A leucine in a loop of the target, a MaoC-like domain-containing protein, lies where the first and third helices of a 77-residue minibinder come together. All structures and binding outcomes described here are computed, not measured.

Target sequence: MSQHRQTVFFEDFKIGQEDHFGRYEVTRDEVIDFARRYDPQPFHVDDEAARSSLFGGLCASGWHTCAMTMRMMVDHMKENGVASLGSPGVDEIRWLQPVFPGDVLSVQMKITNTRRLKSRPEIGNIQSDYTVLNQKGEPVLTFKSNGFFAARSAGETI

Starting binder: MTAEEFREIGTRVWRLFVRATDEAYRELRRITDELRRLARATDDPRDRRALTGRARNVARAAAEVRRLVERRARRRR

Computed backbone of the complex, before any changes:
Amino acid sequence: MSQHRQTVFFEDFKIGQEDHFGRYEVTRDEVIDFARRYDPQPFHVDDEAARSSLFGGLCASGWHTCAMTMRMMVDHMKENGVASLGSPGVDEIRWLQPVFPGDVLSVQMKITNTRRLKSRPEIGNIQSDYTVLNQKGEPVLTFKSNGFFAARSAGETI
Amino acid sequence: MTAEEFREIGTRVWRLFVRATDEAYRELRRITDELRRLARATDDPRDRRALTGRARNVARAAAEVRRLVERRARRRR
Repeated sequence: MSQHRQTVFFEDFKIGQEDHFGRYEVTRDEVIDFARRYDPQPFHVDDEAARSSLFGGLCASGWHTCAMTMRMMVDHMKENGVASLGSPGVDEIRWLQPVFPGDVLSVQMKITNTRRLKSRPEIGNIQSDYTVLNQKGEPVLTFKSNGFFAARSAGETI
Repeated sequence: MTAEEFREIGTRVWRLFVRATDEAYRELRRITDELRRLARATDDPRDRRALTGRARNVARAAAEVRRLVERRARRRR
């Protein structure tokens, strides 16, 4: 049985805290597979259409970039003993430039707010700004994240 | 033109389209004209077709940007 290892709790997150993590190699096969299933626009599935598109070559769906980012976030949380309780959503998704097969993605994160839930003081909410970078250090995706995490203690009771 | 050069133009076109300024419109028009010149100079029919189609699509993006710029200017009066 694997040991349960939540070692980082709500109180450990600090406003202004930054992190840079992840390494995701974008492959052609997965670009096409994702697009065929979820976003089959011609420039995501067909090389000829993509060459004549604004993008000039086959590129990943913006939603696929979000999915690849989520994978890096989940892996990073596991490595660092963080366990999410879920999320009510993300805000202000912006796809800043195309992502092509052969690109290598990484994630920058900055915590912008922390808040203990009034009605559930054993739970905290963490808000963070995320920037996804390609191998040239250029931003390809930004969004604002909202996540729930367990607290070690109820802290200040309602 | 190499695959990398094609992609770099795509990144630049997308950045201009998202910025959606009068300067971005003018640059998208210059890119359109350059793509048309390249299409006329290209002997390979497949490449000519791709460049011609791309020029058309970039011209459409420029027209969209122009419309957005004009709409914003009308709101400011």

Carrying p.Val13Ala/p.Arg40Ala, the binder is predicted to bind far worse than the starting design. Its Val13, in helix 1, rests against target Leu54, while its Arg40, in helix 2, makes no lasting contact. The variant cannot be placed reliably on the target. Alanine may leave the leucine poorly covered, but the two mutations are not tested apart.

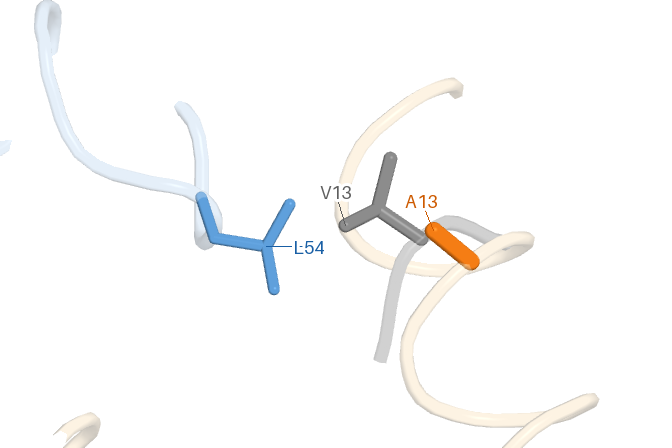
The p.Val13Ala mutation beside target Leu54, with the old side chain gray, the new one orange and the target blue. Dashes in these pictures mark polar contacts in a single prediction; only those that persist from model to model count as bonds in the text.

For the p.Val58Phe variant, modelled binding is weaker than that of the running best. This helix 3 position still touches target Leu54, and binder Thr11 gains target Pro98. However, binder Val13 loses Leu54, and binder Asp47 and Ala50 lose target Arg51. The bulky ring may push the helices out of place.

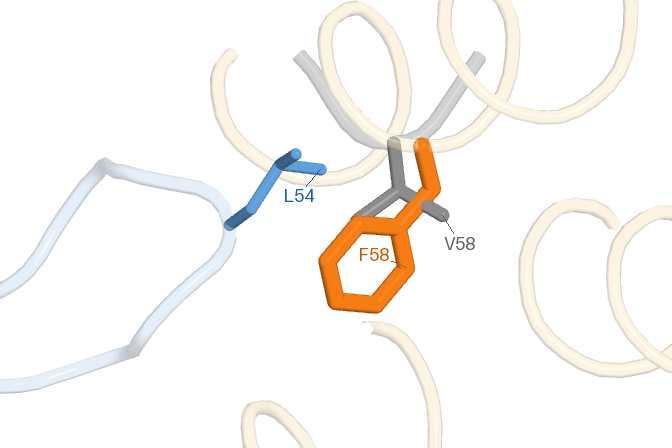
The p.Val58Phe mutation beside target Leu54.

With p.Phe6Ile installed, the design is expected to be a roughly equivalent binder, and the mutation is not kept. In helix 1, phenylalanine touches target Arg51 and Gly56, whereas isoleucine reaches only Gly56. Binder Arg54 shifts a backbone hydrogen bond from target Ser53 to Phe55, and binder Glu8 gains a salt bridge to target Lys136, perhaps offsetting the loss.

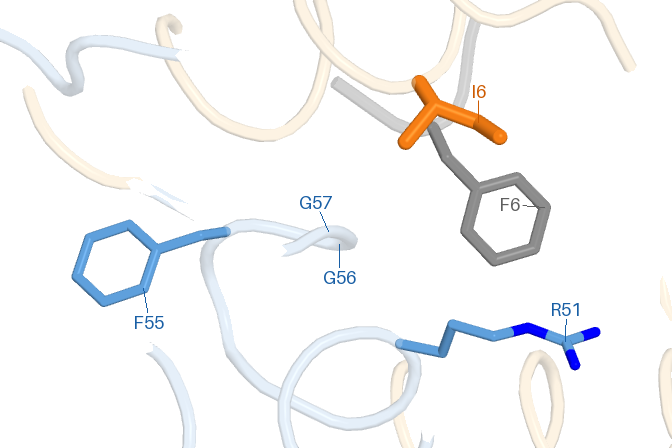
The p.Phe6Ile mutation with target Arg51, Phe55, Gly56 and Gly57.

The p.Glu8Leu mutation leaves predicted affinity about unchanged and is set aside. Either side chain at this helix 1 position only grazes target Lys136. Binder Arg15 loses its salt bridge to target Glu138 and binder Val58 leaves target Leu54, suggesting that neither contact is essential.

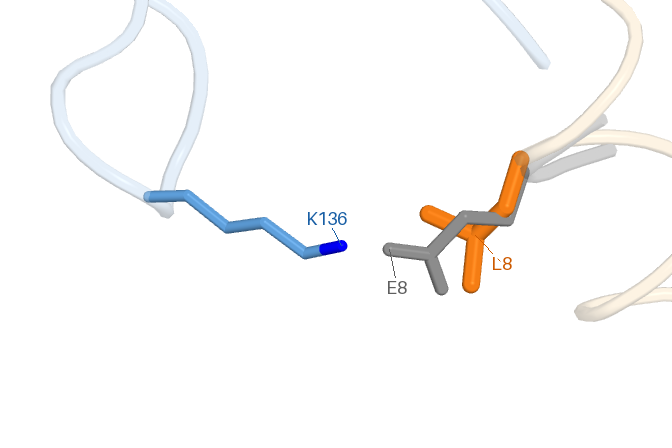
The p.Glu8Leu mutation near target Lys136.

Carrying p.Arg54Gln, the binder is predicted to bind better, and it becomes the running best. The helix 3 arginine lies against target Ser52 and hydrogen-bonds to the backbone of target Ser53 and Leu54. Glutamine stays against Ser52, and their backbones now share a hydrogen bond. Binder Thr11 gains target Pro98, and binder Asn57 meets target Leu54 as binder Val58 leaves it. The shorter, neutral side chain plausibly lets the helix settle closer to the loop.

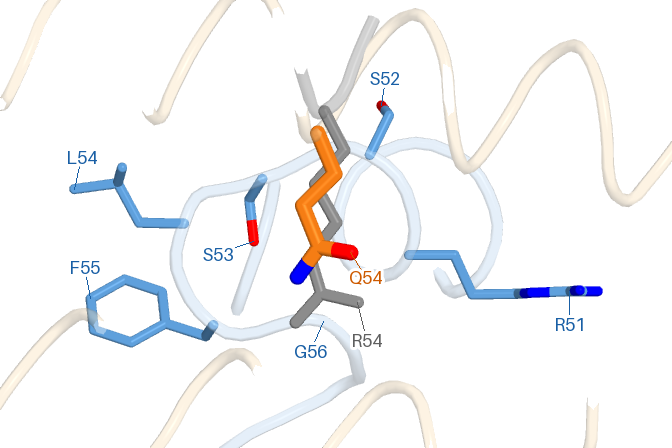
The p.Arg54Gln mutation along target residues Arg51 to Gly56.

For the p.Phe6Tyr variant, computed binding is far weaker than that of the running best. Binder Phe6 sits against target Gly56, and tyrosine yields no dependable complex. Glycine exposes its backbone to close packing, so the added hydroxyl may find neither room nor a hydrogen-bond partner.

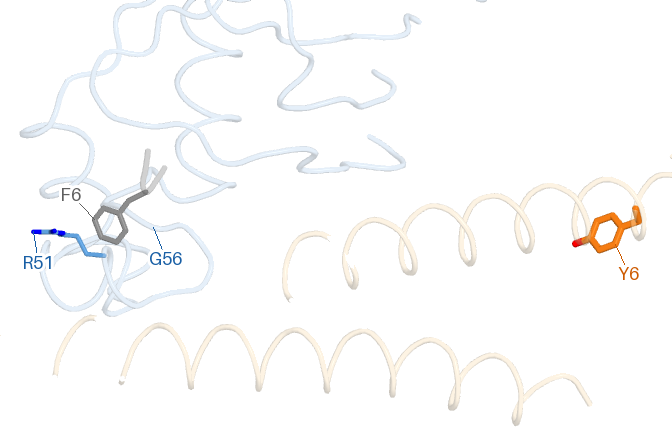
The p.Phe6Tyr variant overlaid on the earlier design's pose, with target Arg51 and Gly56.

With p.Ala50Val installed, the design is expected to be an inferior binder. Alanine in helix 3 touches target Arg51, and valine adds target Ser52. Yet binder Asp47 loses its salt bridge to Arg51, and binder Asn57 comes off target Leu54. The branched side chain may act as a wedge in a tight space.

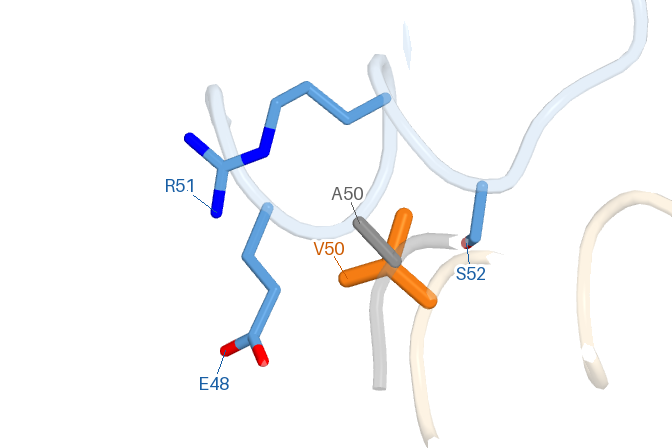
The p.Ala50Val mutation with target Glu48, Arg51 and Ser52.

The p.Leu38Lys/p.Ala50Ser mutations severely compromise predicted affinity. Binder Leu38, in helix 2, has no stable target contact, while binder Ala50 meets target Arg51. The variant's placement is too uncertain for new contacts to be read. Replacing a leucine with a charge could disturb the fold, though neither mutation is isolated.

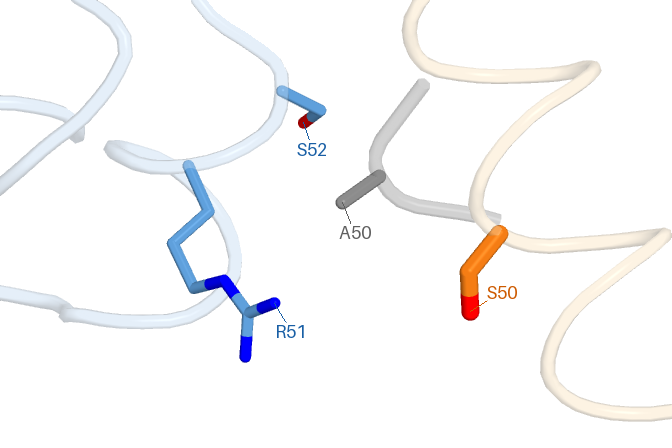
The p.Ala50Ser mutation overlaid on the earlier design's pose, with target Arg51 and Ser52.

Carrying p.Arg7Phe, the binder is predicted to bind far worse than the running best. Its Arg7, in helix 1, lies against target Phe100, and the variant finds no convincing position. Arginine can lay a flexible chain and a positive charge against an aromatic ring, which rigid, neutral phenylalanine probably cannot imitate.

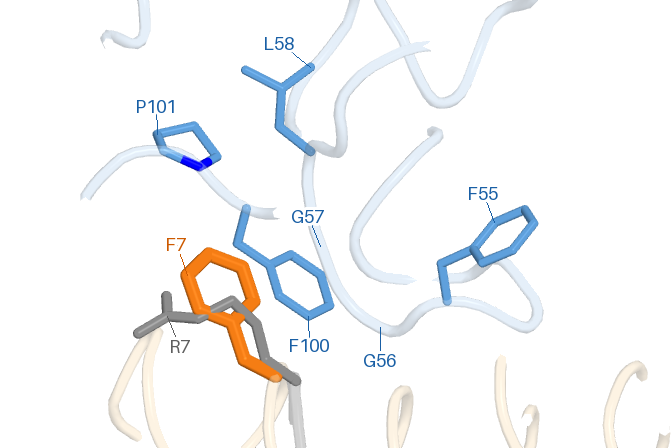
The p.Arg7Phe mutation with target residues including Phe55, Leu58, Phe100 and Pro101.

For the p.Phe17Tyr/p.Ala50Ser variant, modelled binding is far weaker than that of the running best. Binder Phe17, in helix 1, does not consistently touch the target, and the contact of binder position 50 with target Arg51 cannot be assessed in the uncertain new complex. Serine is shared with the earlier p.Leu38Lys pair, but in each case the other mutation could be responsible.

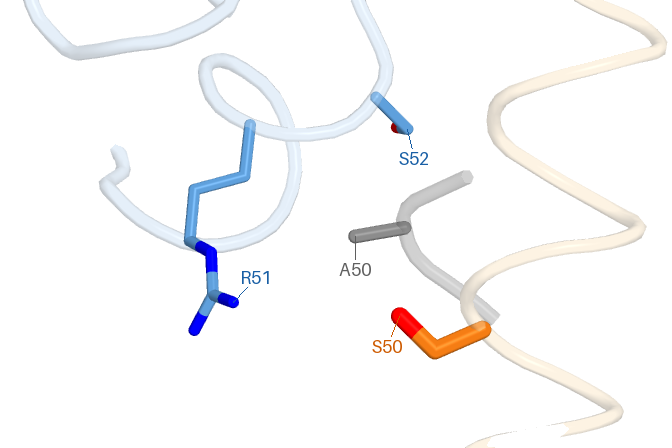
The p.Ala50Ser mutation of this pair superposed on the earlier design's pose, beside target Arg51 and Ser52.

With p.Trp14Tyr/p.Gly53Arg installed, the design is expected to be a poorer binder. Tyrosine in helix 1 keeps tryptophan's contacts with target Phe55, Gln97 and Pro98, still hydrogen-bonds to the backbone of target Trp95, and adds target Leu96. Arginine in helix 3 leans on target Ser52, which glycine only brushes. Binder Val13, however, loses target Leu54. That loss may outweigh the gains, and either mutation could cause it.

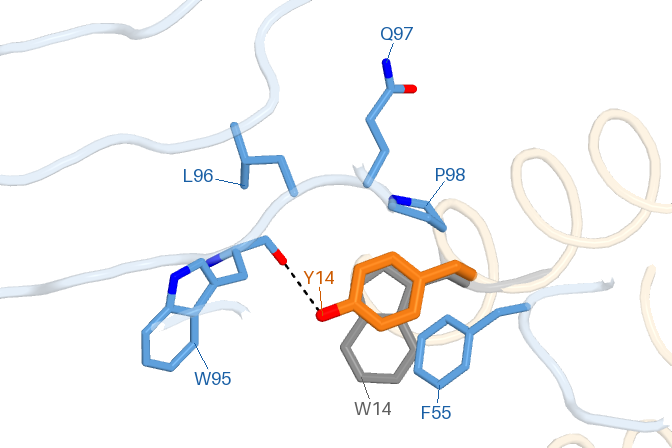
The p.Trp14Tyr mutation with target Phe55, Trp95, Leu96, Gln97 and Pro98.

The p.Gly10Leu/p.Asp47Gly mutations sharply reduce predicted affinity, leaving no trustworthy complex. Binder Gly10, in helix 1, lightly touches target Leu54, Phe55, Gly56 and Pro98, where leucine may not fit. Glycine at binder position 47 removes the carboxylate that pairs with target Arg51 and may loosen helix 3. Either change could suffice.

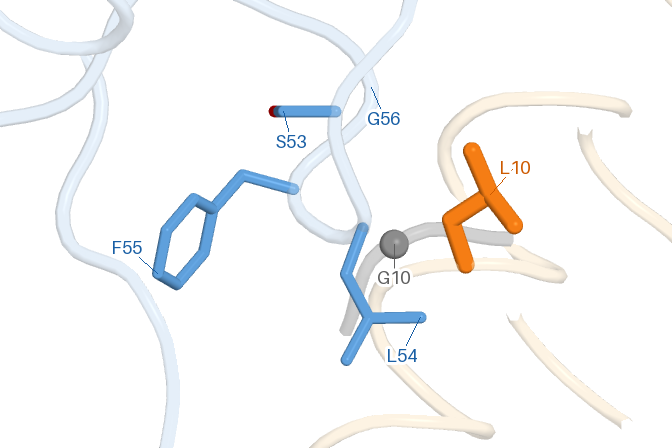
The p.Gly10Leu mutation with target Ser53, Leu54, Phe55 and Gly56.

Carrying p.Phe17Val/p.Ala50Ser, the binder is predicted to bind better, and both mutations join p.Arg54Gln in the running best. Valine, like phenylalanine, makes no persistent target contact, and serine keeps alanine's contact with target Arg51. Binder Arg46 now forms a salt bridge with target Glu48 and rests against Arg51. Serine is thus tolerated here, which points toward its companions in the earlier pairs. The contrast with p.Phe17Tyr/p.Ala50Ser favors valine over tyrosine, perhaps through packing within the binder, but the gain itself belongs to the pair.

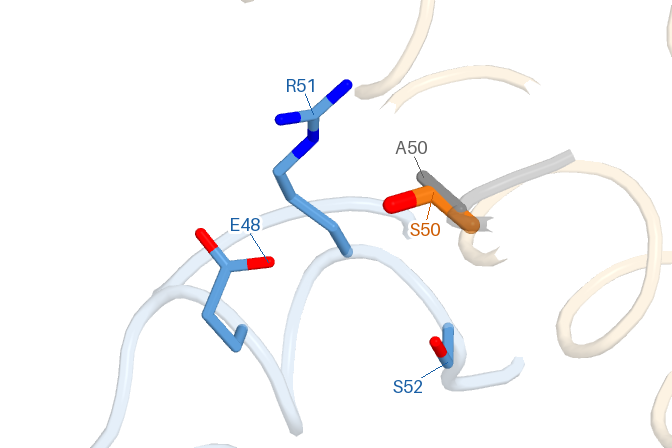
The p.Ala50Ser mutation with target Glu48, Arg51 and Ser52.

For the p.Phe6Leu/p.Arg46Lys variant, computed binding is weaker than that of the running best. Leucine keeps target Gly56 but loses target Arg51, and lysine in helix 3 holds neither of arginine's partners, target Glu48 and Arg51. Since isoleucine is tolerated at binder position 6 in an earlier background, lysine is the likelier cause, although it is not tested alone.

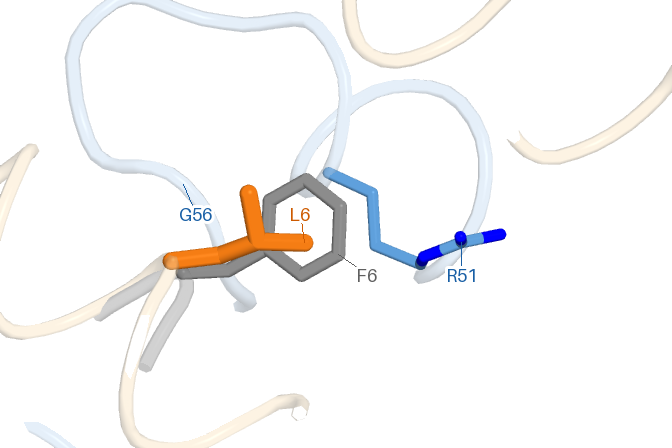
The p.Phe6Leu mutation with target Arg51 and Gly56.

With p.Ala3Asp installed, the design is expected to be a comparable binder, and the running best stands. Alanine, near the start of helix 1, has no regular target partner. Aspartate only skims target Arg51, apparently too loosely for the opposite charges to help.

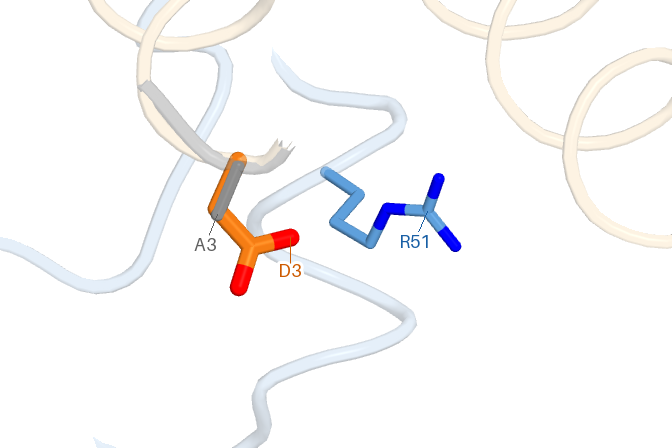
The p.Ala3Asp mutation near target Arg51.

The p.Tyr25His/p.Arg40Ala mutations greatly compromise predicted affinity, and the variant has no reliable placement. Both binder positions lie in helix 2 without sustained target contact, so the interface does not explain the result. An effect on the fold is possible. Both variants containing p.Arg40Ala fare badly, but it is never tried alone.

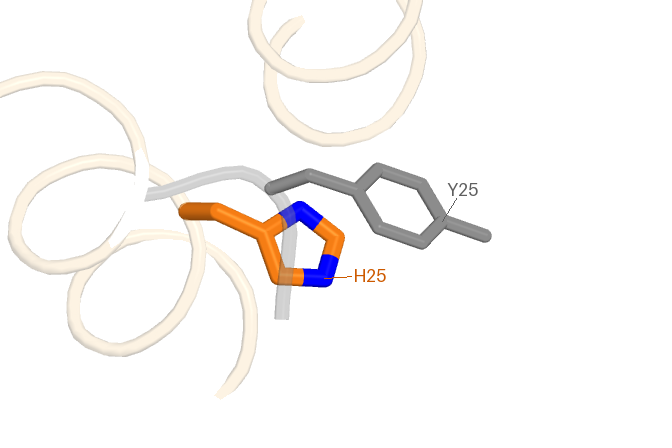
The p.Tyr25His mutation overlaid on the earlier design's pose, with no target residue near enough to draw.

The overall best is p.Phe17Val/p.Ala50Ser/p.Arg54Gln, which has a confidently modelled interface and is predicted to bind far better than the start.

Final binder: MTAEEFREIGTRVWRLVVRATDEAYRELRRITDELRRLARATDDPRDRRSLTGQARNVARAAAEVRRLVERRARRRR

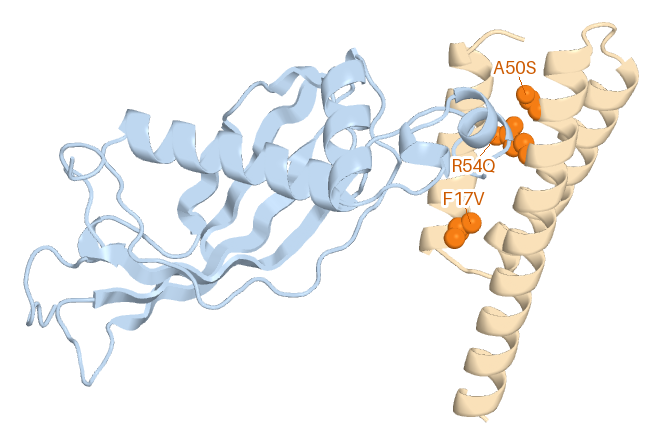
The whole final complex, with the target pale blue, the binder pale orange and the side chains that differ from the start as orange spheres.

The predictions favor a binder that covers target Leu54 from helices 1 and 3, using Val13, Trp14, Asn57 and Ala61. In helix 1 of the favored binder, the large Trp14 ring also spans target Phe55, Gln97 and Pro98 and hydrogen-bonds to the target Trp95 backbone, with binder Thr11 and Arg15 meeting Gln97 alongside it. Binder position 6 suits a hydrophobic side chain, phenylalanine or isoleucine, against target Gly56, and position 7 suits arginine against target Phe100.

In helix 3 of the binder, the predictions favor glutamine at 54 beside target Ser52, a small residue at 50, and Arg46 and Asp47 paired with target Glu48 and Arg51 respectively. Away from the interface, binder Val17 is favored together with Ser50. They disfavor tyrosine at binder position 6, phenylalanine at 7 or 58, and valine at 50. Paired mutations also suggest, less certainly, that it is safer to keep the binder's Gly10, Val13 and Trp14, to avoid tyrosine at 17, and to leave Tyr25, Leu38 and Arg40 in helix 2 intact.